# Reading the interface of a minibinder against L-rhamnose mutarotase

The starting design is a 70-residue minibinder that rests two helices against bacterial L-rhamnose mutarotase, while the strands near its ends meet a target loop. Every structure and outcome here comes from a predictive model rather than an experiment, so real binding may differ.

Target sequence: MLRKAFVMSVFPDSHDEYQRRHNPIWPELAEVLKNHGAHHYSIFLDKQRNLLFGYVEVESEARWEAIAQTDVCQRWWKHMGDVMPSNPDNSPISDALDPVFYLD

Starting binder: QRYEFDLSTPEKREAADRYRLAKREAAREAYREADDGQDPDLMDAIFDAKMQAYKDRAKARGDTFLRERQ

The predicted pose of the binder on its target:
């Protein structure tokens, strides 16, 4: 599996709401993630800096990228638009992080 | 084609900020108007309508805050 890490932002007044919406995420979104080969998906919040650090293990880069084309994911992005910054296509503004250490 | 925010001048950065604020407001209003998110089809339709209205007004103002990627 491929390991992916990324950083996003959340608005300062929306920390609790961001967490509430992810506990749980929509059942249909959870199914889309699983069906596209995503595993061990975690998001961590730095409250001081308003940063969200995501980690996920994916079976295929192409299948991971295909999630963005699903109606469920696009609807989720619109839903999250009031709590976090997003791109013109509504995807979260996000930067990939480079791996620097791994211990099995 | 995919688009990104054009941030090349102070004027364009301000237009991008206005768009982002409008999206945040549209998403919040759509959530509330769709029974606090319990009607996702209605929420989706409300969000799209509000964003289309904003884009039409922005176009009429001459705002140029998007550019084609690559």
């Amino acid at each position: 599996m491929l390991r992916k890490a990324f950083v996003m932002s959340v608005f300062p007044d929306s920390h609790d709401e961001y967490q509430r919406r992810h506990n749980p995420i929509w059942p249909e979104l959870a199914e889309v993630l699983k069906n596209h080969g995503a595993h061990h998906y975690s998001i961590f919040l730095d409250k001081q800096r308003n940063l969200l650090f995501g980690y996920v293990e994916v079976e295929s880069e192409a299948r991971w990228e295909a999630i963005a084309q699903t109606d469920v994911c696009q609807r989720w992005w619109k839903h999250m638009g009031d709590v976090m910054p997003s791109n013109p296509d509504n995807s979260p503004i996000s930067d990939a992080l480079d791996p620097v250490f791994y211990l099995d | 084609q995919r688009y990104e925010f054009d941030l090349s001048t102070p004027e364009k950065r301000e237009a991008a900020d206005r768009y982002r604020l409008a999206k945040r407001e549209a998403a919040r209003e759509a959530y509330r108007e769709a029974d606090d998110g319990q009607d996702p089809d209605l929420m989706d339709a409300i969000f799209d309508a509000k964003m289309q209205a904003y884009k039409d007004r922005a176009k009429a103002r001459g705002d140029t805050f998007l550019r084609e990627r690559q």

On the binder's first helix, Lys23 hydrogen-bonds to target Ser86, Asn90 and the backbone of Asn87. Binder Arg24 reaches target Phe11, Asp13 and Asp82, binder Ala27 lies against target Gly81 and Asp82, and binder Tyr31 meets target Arg20 and His79.

On the second helix, Met43 touches target Trp26 and His79, while binder Asp44, Phe47 and Asp48 gather around target Lys78. Binder Arg2, Phe5 and Leu66 cover the target loop from Asn87 to Asp89. Each trial makes one change to the best design so far, which I call the template.

## The target loop and nearby Lys78

Trial 1 makes Leu66Lys in the binder's second strand, and the calculation disfavors it. Leucine rests on target Pro88, and lysine keeps that contact. Elsewhere, the backbone of binder Tyr3 gains a hydrogen bond to target Asp89, while binder Asp44 loses its salt bridge to target Lys78. That loss may matter, or a charged side chain may be a poorer partner for the proline ring. Leu66 stays.

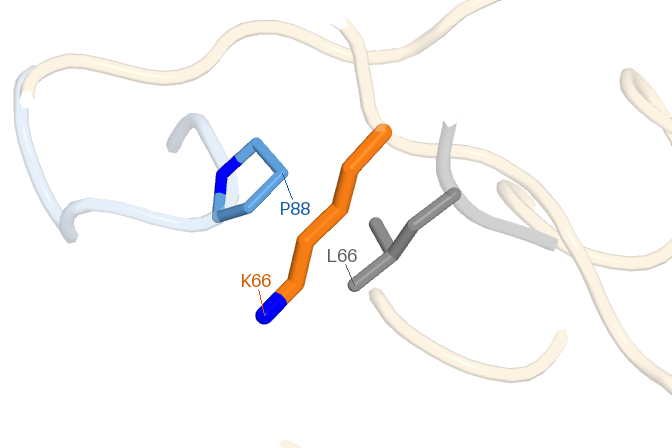
Leu66Lys beside target Pro88, with the old side chain in gray, the new one in orange and the target in blue. Here and below, any dashes link polar atoms that lie close in one sampled model; the text follows the consensus of the predictions, so the two can differ.

Trial 2, Phe47Met in the second helix, is also disfavored. The phenylalanine lies against target Lys78 and Asn90, spanning a helix and the loop. With methionine, the model cannot place the binder reliably, so there are no new contacts to interpret. A broad, rigid ring plausibly fills this space better than a flexible chain does.

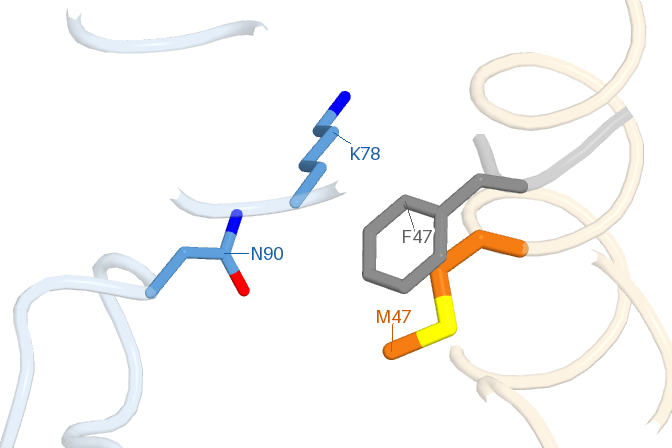
Phe47Met with target Lys78 and Asn90.

## The first helix over target Asp82

In trial 3, the calculation goes against Arg24Lys. Arginine lies along target Phe11 and Asp82, forms a salt bridge with Asp13 and hydrogen-bonds to the Asp82 backbone. Lysine retains only the Phe11 contact. Binder Arg28 takes over the pairing with target Asp13, and the bridge from binder Asp44 to target Lys78 disappears. Positive charge alone seems insufficient here, probably because arginine's flat guanidinium group can donate hydrogen bonds over a wider span.

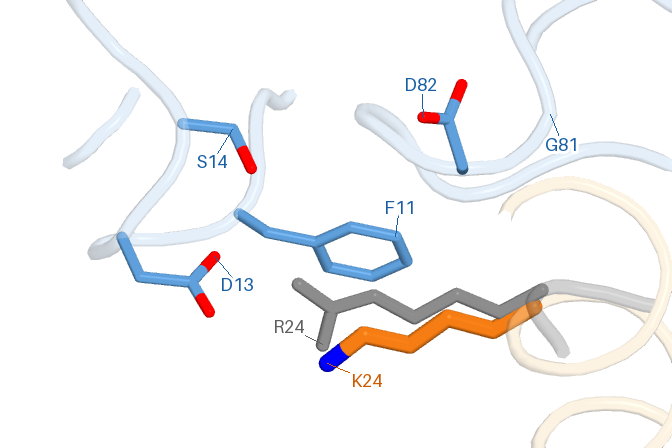
Arg24Lys among target Phe11, Asp13, Ser14, Gly81 and Asp82.

Ala27Arg, in trial 4, is strongly disfavored. The alanine methyl group sits directly against target Gly81 and Asp82, and the arginine variant has no dependable predicted pose. Since glycine lets a neighboring helix approach very closely, the likely problem is a lack of room for a long side chain.

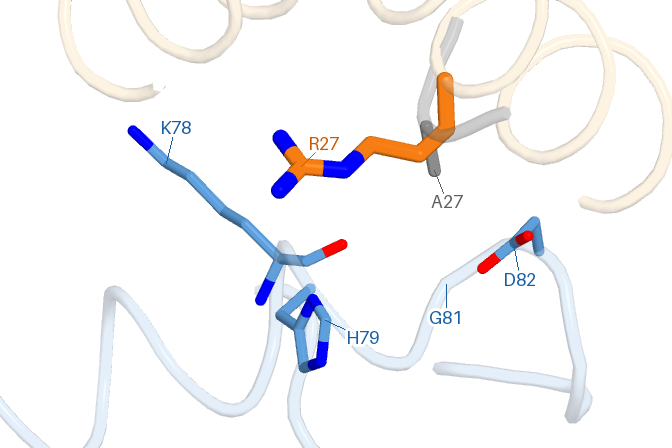
Ala27Arg facing target Lys78, His79, Gly81 and Asp82.

## The basic patch at target Arg75 and Lys78

Trial 5 introduces Asp44Glu, which the calculation favors. Aspartate touches target Arg75 but forms a salt bridge only with Lys78. Glutamate lies against both residues and pairs with both charges. Its extra methylene apparently supplies the reach needed to use more of this basic patch without altering the binder's charge. The design with Glu44 becomes the template.

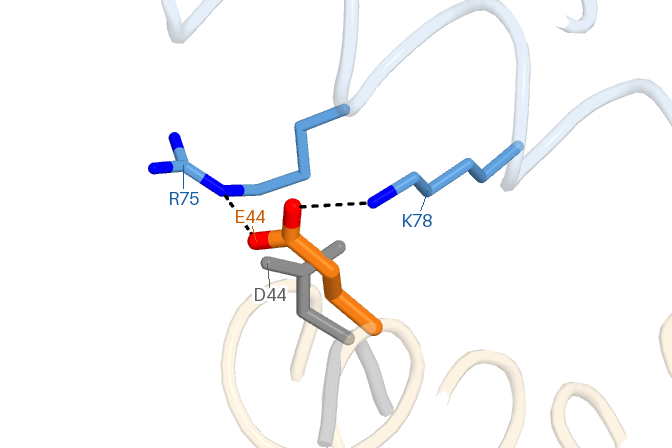
Asp44Glu with target Arg75 and Lys78.

## Target Pro88 and the surface around His79

Trial 6 tries Leu66Phe, and the calculation disfavors it by a wide margin. Leucine contacts target Pro88, whereas the phenylalanine variant cannot be positioned with confidence. Aromatic rings often sit well on proline, and the contacts do not explain this result. The template keeps leucine.

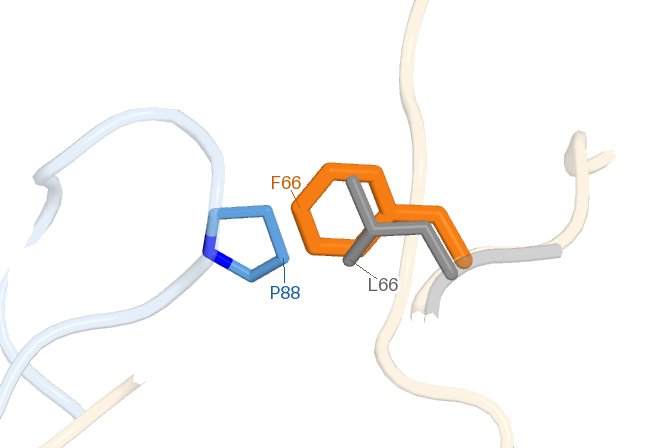
Leu66Phe next to target Pro88.

Tyr31Leu, the change in trial 7, is heavily disfavored. In the current template, the tyrosine hydrogen-bonds to target Glu17 and Arg20 and leans on Arg21 and His79. With leucine, the binder shifts and the new side chain only grazes target Gln69. Binder Pro40 also leaves target Trp26, and binder Asp41 and Glu44 lose their salt bridges to target Arg75. This suggests that the tyrosine's ring and hydroxyl help set the orientation of the whole binder.

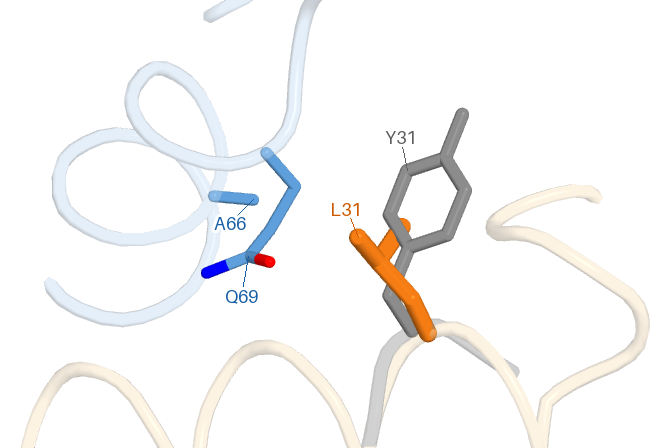
Tyr31Leu with target Ala66 and Gln69, the old binder superimposed on the new pose.

Trial 8 makes Met43Glu, and the calculation strongly favors it. In the template, methionine simply rests against target His79. Glutamate preserves that contact and adds a hydrogen bond to the histidine. A carboxylate can accept a hydrogen bond from the imidazole ring, and it probably also suits the positive surroundings created by target Arg75 and Lys78. The template now carries both Glu43 and Glu44.

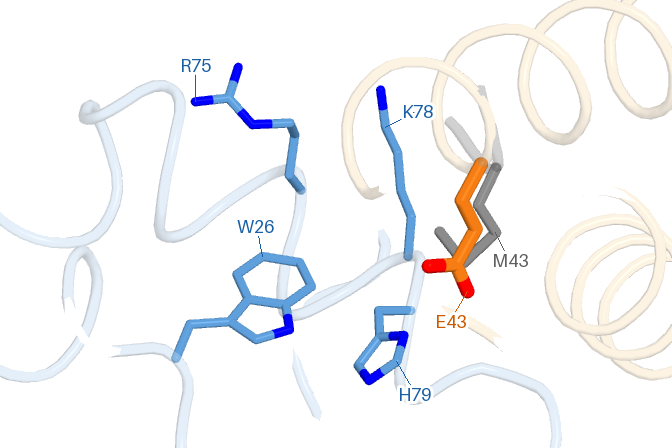
Met43Glu among target Trp26, Arg75, Lys78 and His79.

Trial 9 repeats Leu66Phe on this new template, where it is neither favored nor disfavored. Phenylalanine sits on target Pro88 just as leucine does. The only sequence difference from trial 6 is Glu43, so a better predicted hold elsewhere may make this position more forgiving. A substitution's outcome can evidently depend on its background. With nothing gained, Leu66 is retained.

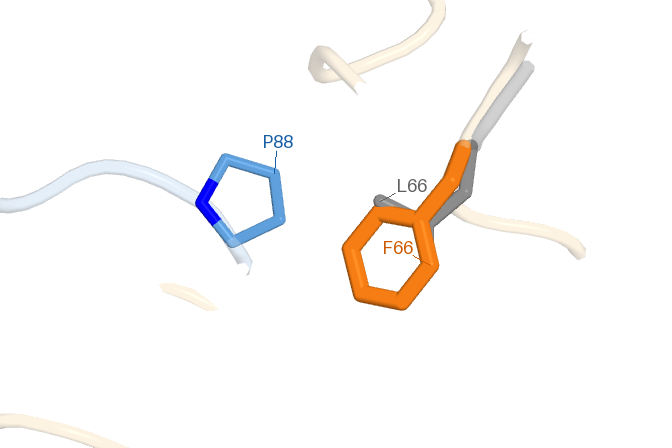
Leu66Phe with target Pro88.

## The second helix away from the interface

Lys59Glu, in trial 10, leaves the prediction about level. Neither side chain makes a lasting contact with the target, which probably explains why even a charge reversal has so little effect. The change is not carried forward.

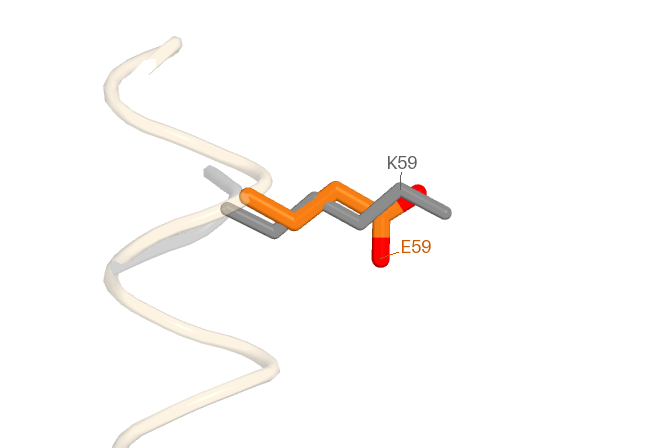
Lys59Glu, with no target residue near enough to be drawn.

Trial 11 makes Arg57Glu, and the calculation is again indifferent. This position has no consistent target partner before or after the change, and Arg57 stays. Together, these two trials suggest that the benefit of Glu43 comes from its location, since making the binder more negative does not help by itself.

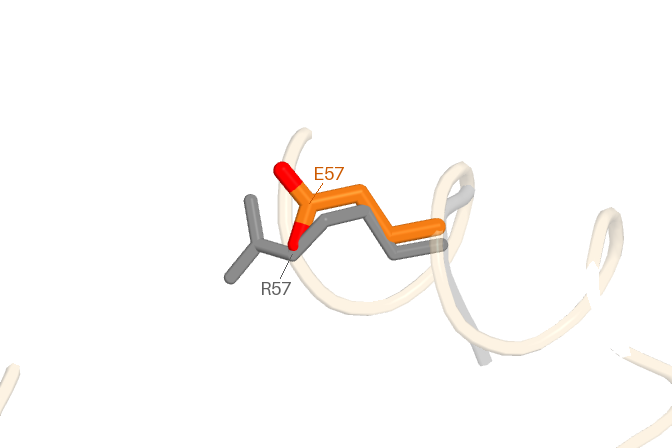
Arg57Glu, with no target residue within drawing distance.

## The target-facing side of the first helix

Trial 12 returns to Ala27Arg, which is once more strongly disfavored. Alanine still fits against target Gly81 and Asp82, and arginine again leaves the model without a trustworthy arrangement. Unlike Leu66Phe, this change fares badly in both backgrounds tested, as expected if the space is too tight. The neighboring target aspartate is not enough to make arginine welcome.

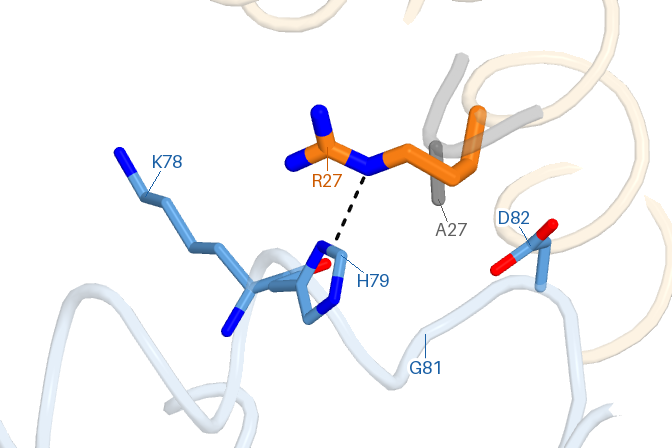
Ala27Arg beside target Lys78, His79, Gly81 and Asp82.

In trial 13, Lys23Tyr is sharply disfavored. The lysine's amino group donates hydrogen bonds to target Ser86, Asn90 and the backbone of Asn87, while the tyrosine variant's placement is uncertain. A slender chain with a charged tip seems well suited to this cluster of acceptors, and a bulky phenol is unlikely to reproduce that geometry.

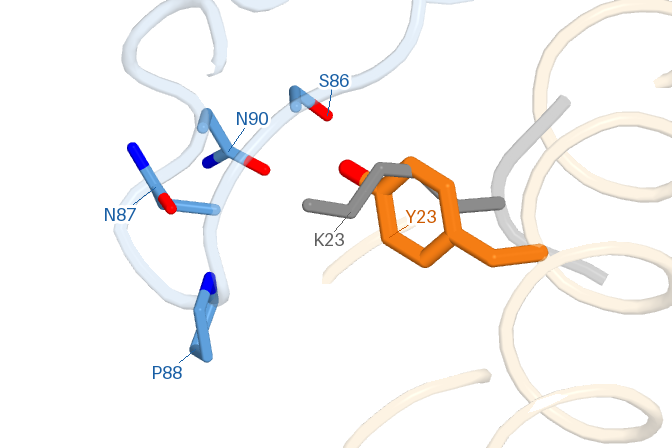
Lys23Tyr with target Ser86, Asn87, Pro88 and Asn90, the variant superimposed on the earlier design's pose.

Trial 14 brings Tyr31Glu, and the calculation comes out heavily against it. Glutamate keeps contact with target His79 and forms a salt bridge with Arg21. However, it loses tyrosine's hydrogen bonds to target Glu17 and Arg20 and puts negative charge close to Glu17 and Asp82. Repulsion and the lost bonds probably outweigh the new pairing. Taken with the leucine result, this suggests that the mixed charges here suit a long, neutral side chain able to hydrogen-bond.

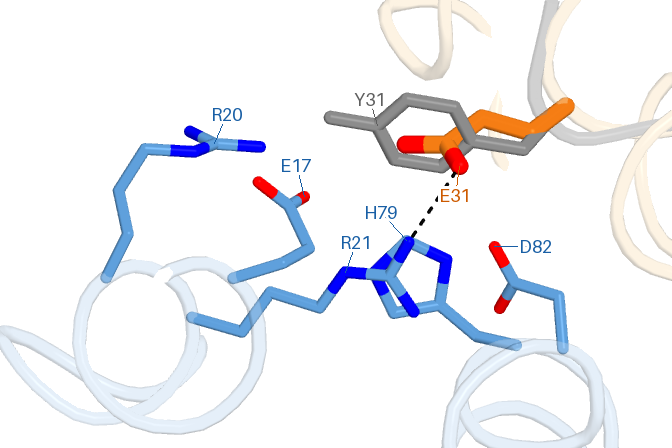
Tyr31Glu among target Glu17, Arg20, Arg21, His79 and Asp82.

Arg28Lys, in trial 15, makes no appreciable difference to the calculation. Both side chains merely brush target Asp82, so there seems little to gain or lose, and the template keeps arginine. The same substitution is disfavored at binder position 24, where arginine is closely engaged. How conservative a change is depends on the job the residue does.

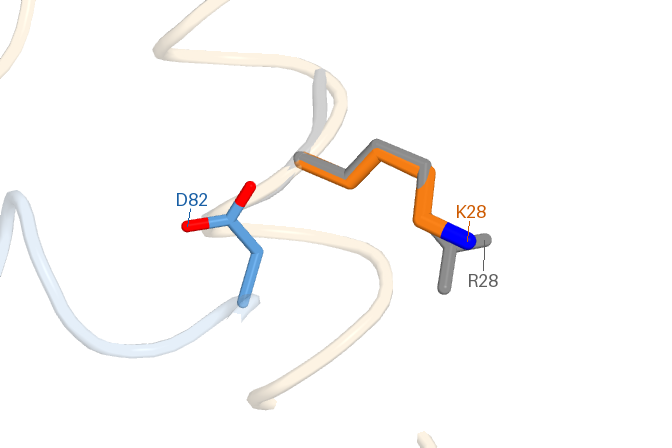
Arg28Lys near target Asp82.

Trial 16 tests Arg24Met, which is disfavored by a large margin. In this template, the arginine has its earlier contacts with target Phe11, Asp13 and Asp82, plus a hydrogen bond to Ser14. The methionine variant yields no reliable pose. Methionine could in principle cover the phenylalanine, but it offers neither positive charge nor a side-chain hydrogen bond donor, which is the likely shortfall.

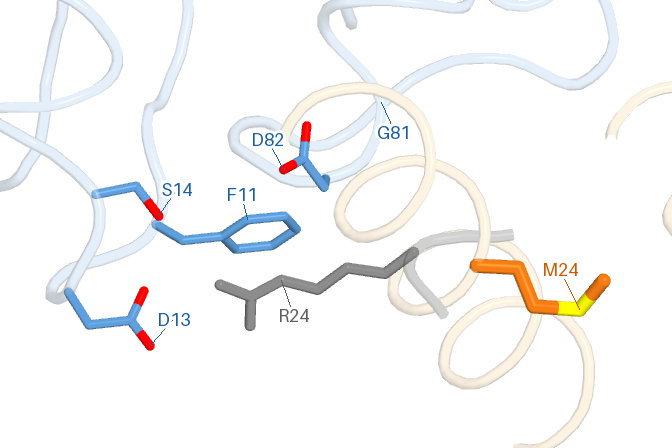
Arg24Met with target Phe11, Asp13, Ser14, Gly81 and Asp82, the variant overlaid on the earlier design's pose.

In trial 17, the calculation strongly disfavors Arg24Asp. The short aspartate makes only glancing contact with target Phe11, Gly81 and Asp82, and arginine's salt bridge and hydrogen bonds are gone. It also brings negative charge toward an acidic patch. Since lysine, methionine and aspartate all fall short, the site appears to need arginine's combination of reach, charge and hydrogen bonding.

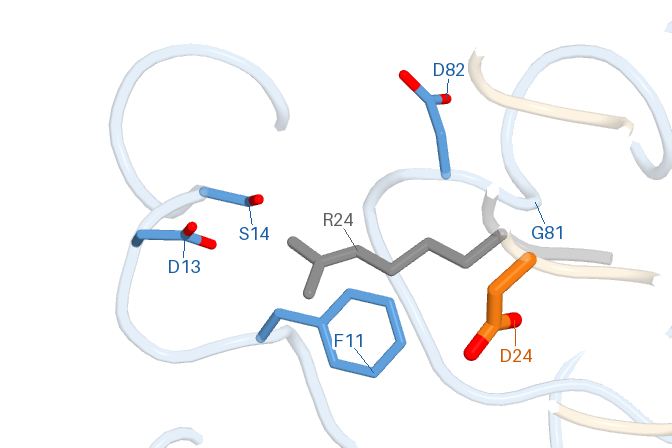
Arg24Asp among target Phe11, Asp13, Ser14, Gly81 and Asp82.

## The interface as a whole

The best design carries Met43Glu and Asp44Glu. The calculation strongly favors it over the starting design and predicts its interface with confidence.

Final binder: QRYEFDLSTPEKREAADRYRLAKREAAREAYREADDGQDPDLEEAIFDAKMQAYKDRAKARGDTFLRERQ

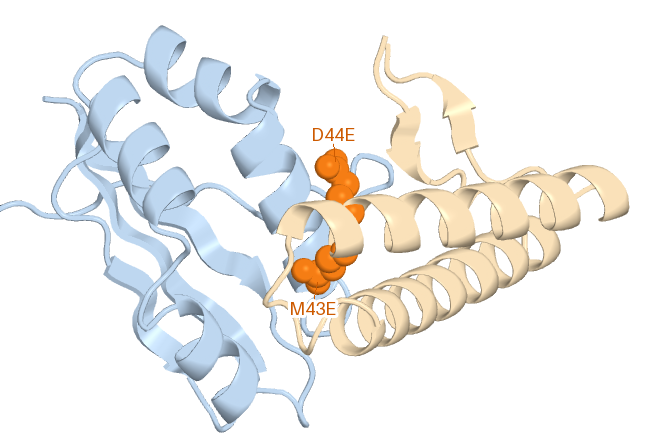
The final complex, with the target in pale blue, the binder in pale orange and the Met43Glu and Asp44Glu side chains as orange spheres.

On the binder's first helix, the predictions favor lysine at 23 to donate hydrogen bonds into the target loop, and arginine at 24 to engage target Phe11, Asp13, Ser14 and Asp82. They also favor a small residue at 27 against target Gly81, and tyrosine at 31 for the mixed charges around target Glu17, Arg20 and Arg21.

On the second helix, they favor glutamate at 43 to hydrogen-bond with target His79, glutamate at 44 to reach target Arg75 and Lys78, and phenylalanine over methionine at 47. Binder Asp41 and Asp48 complete this acidic face in the model, although neither is varied. At binder position 66, leucine is the most consistent partner tested for target Pro88, while positions 28, 57 and 59 tolerate the changes tried.

The predictions argue against bulk at binder positions 23 and 27, replacing Arg24, removing the rings at 31 and 47, and putting lysine at 66. Negative charge is favored where it reaches the target's Arg75, Lys78 and His79, and is best kept away from its Asp13, Glu17 and Asp82.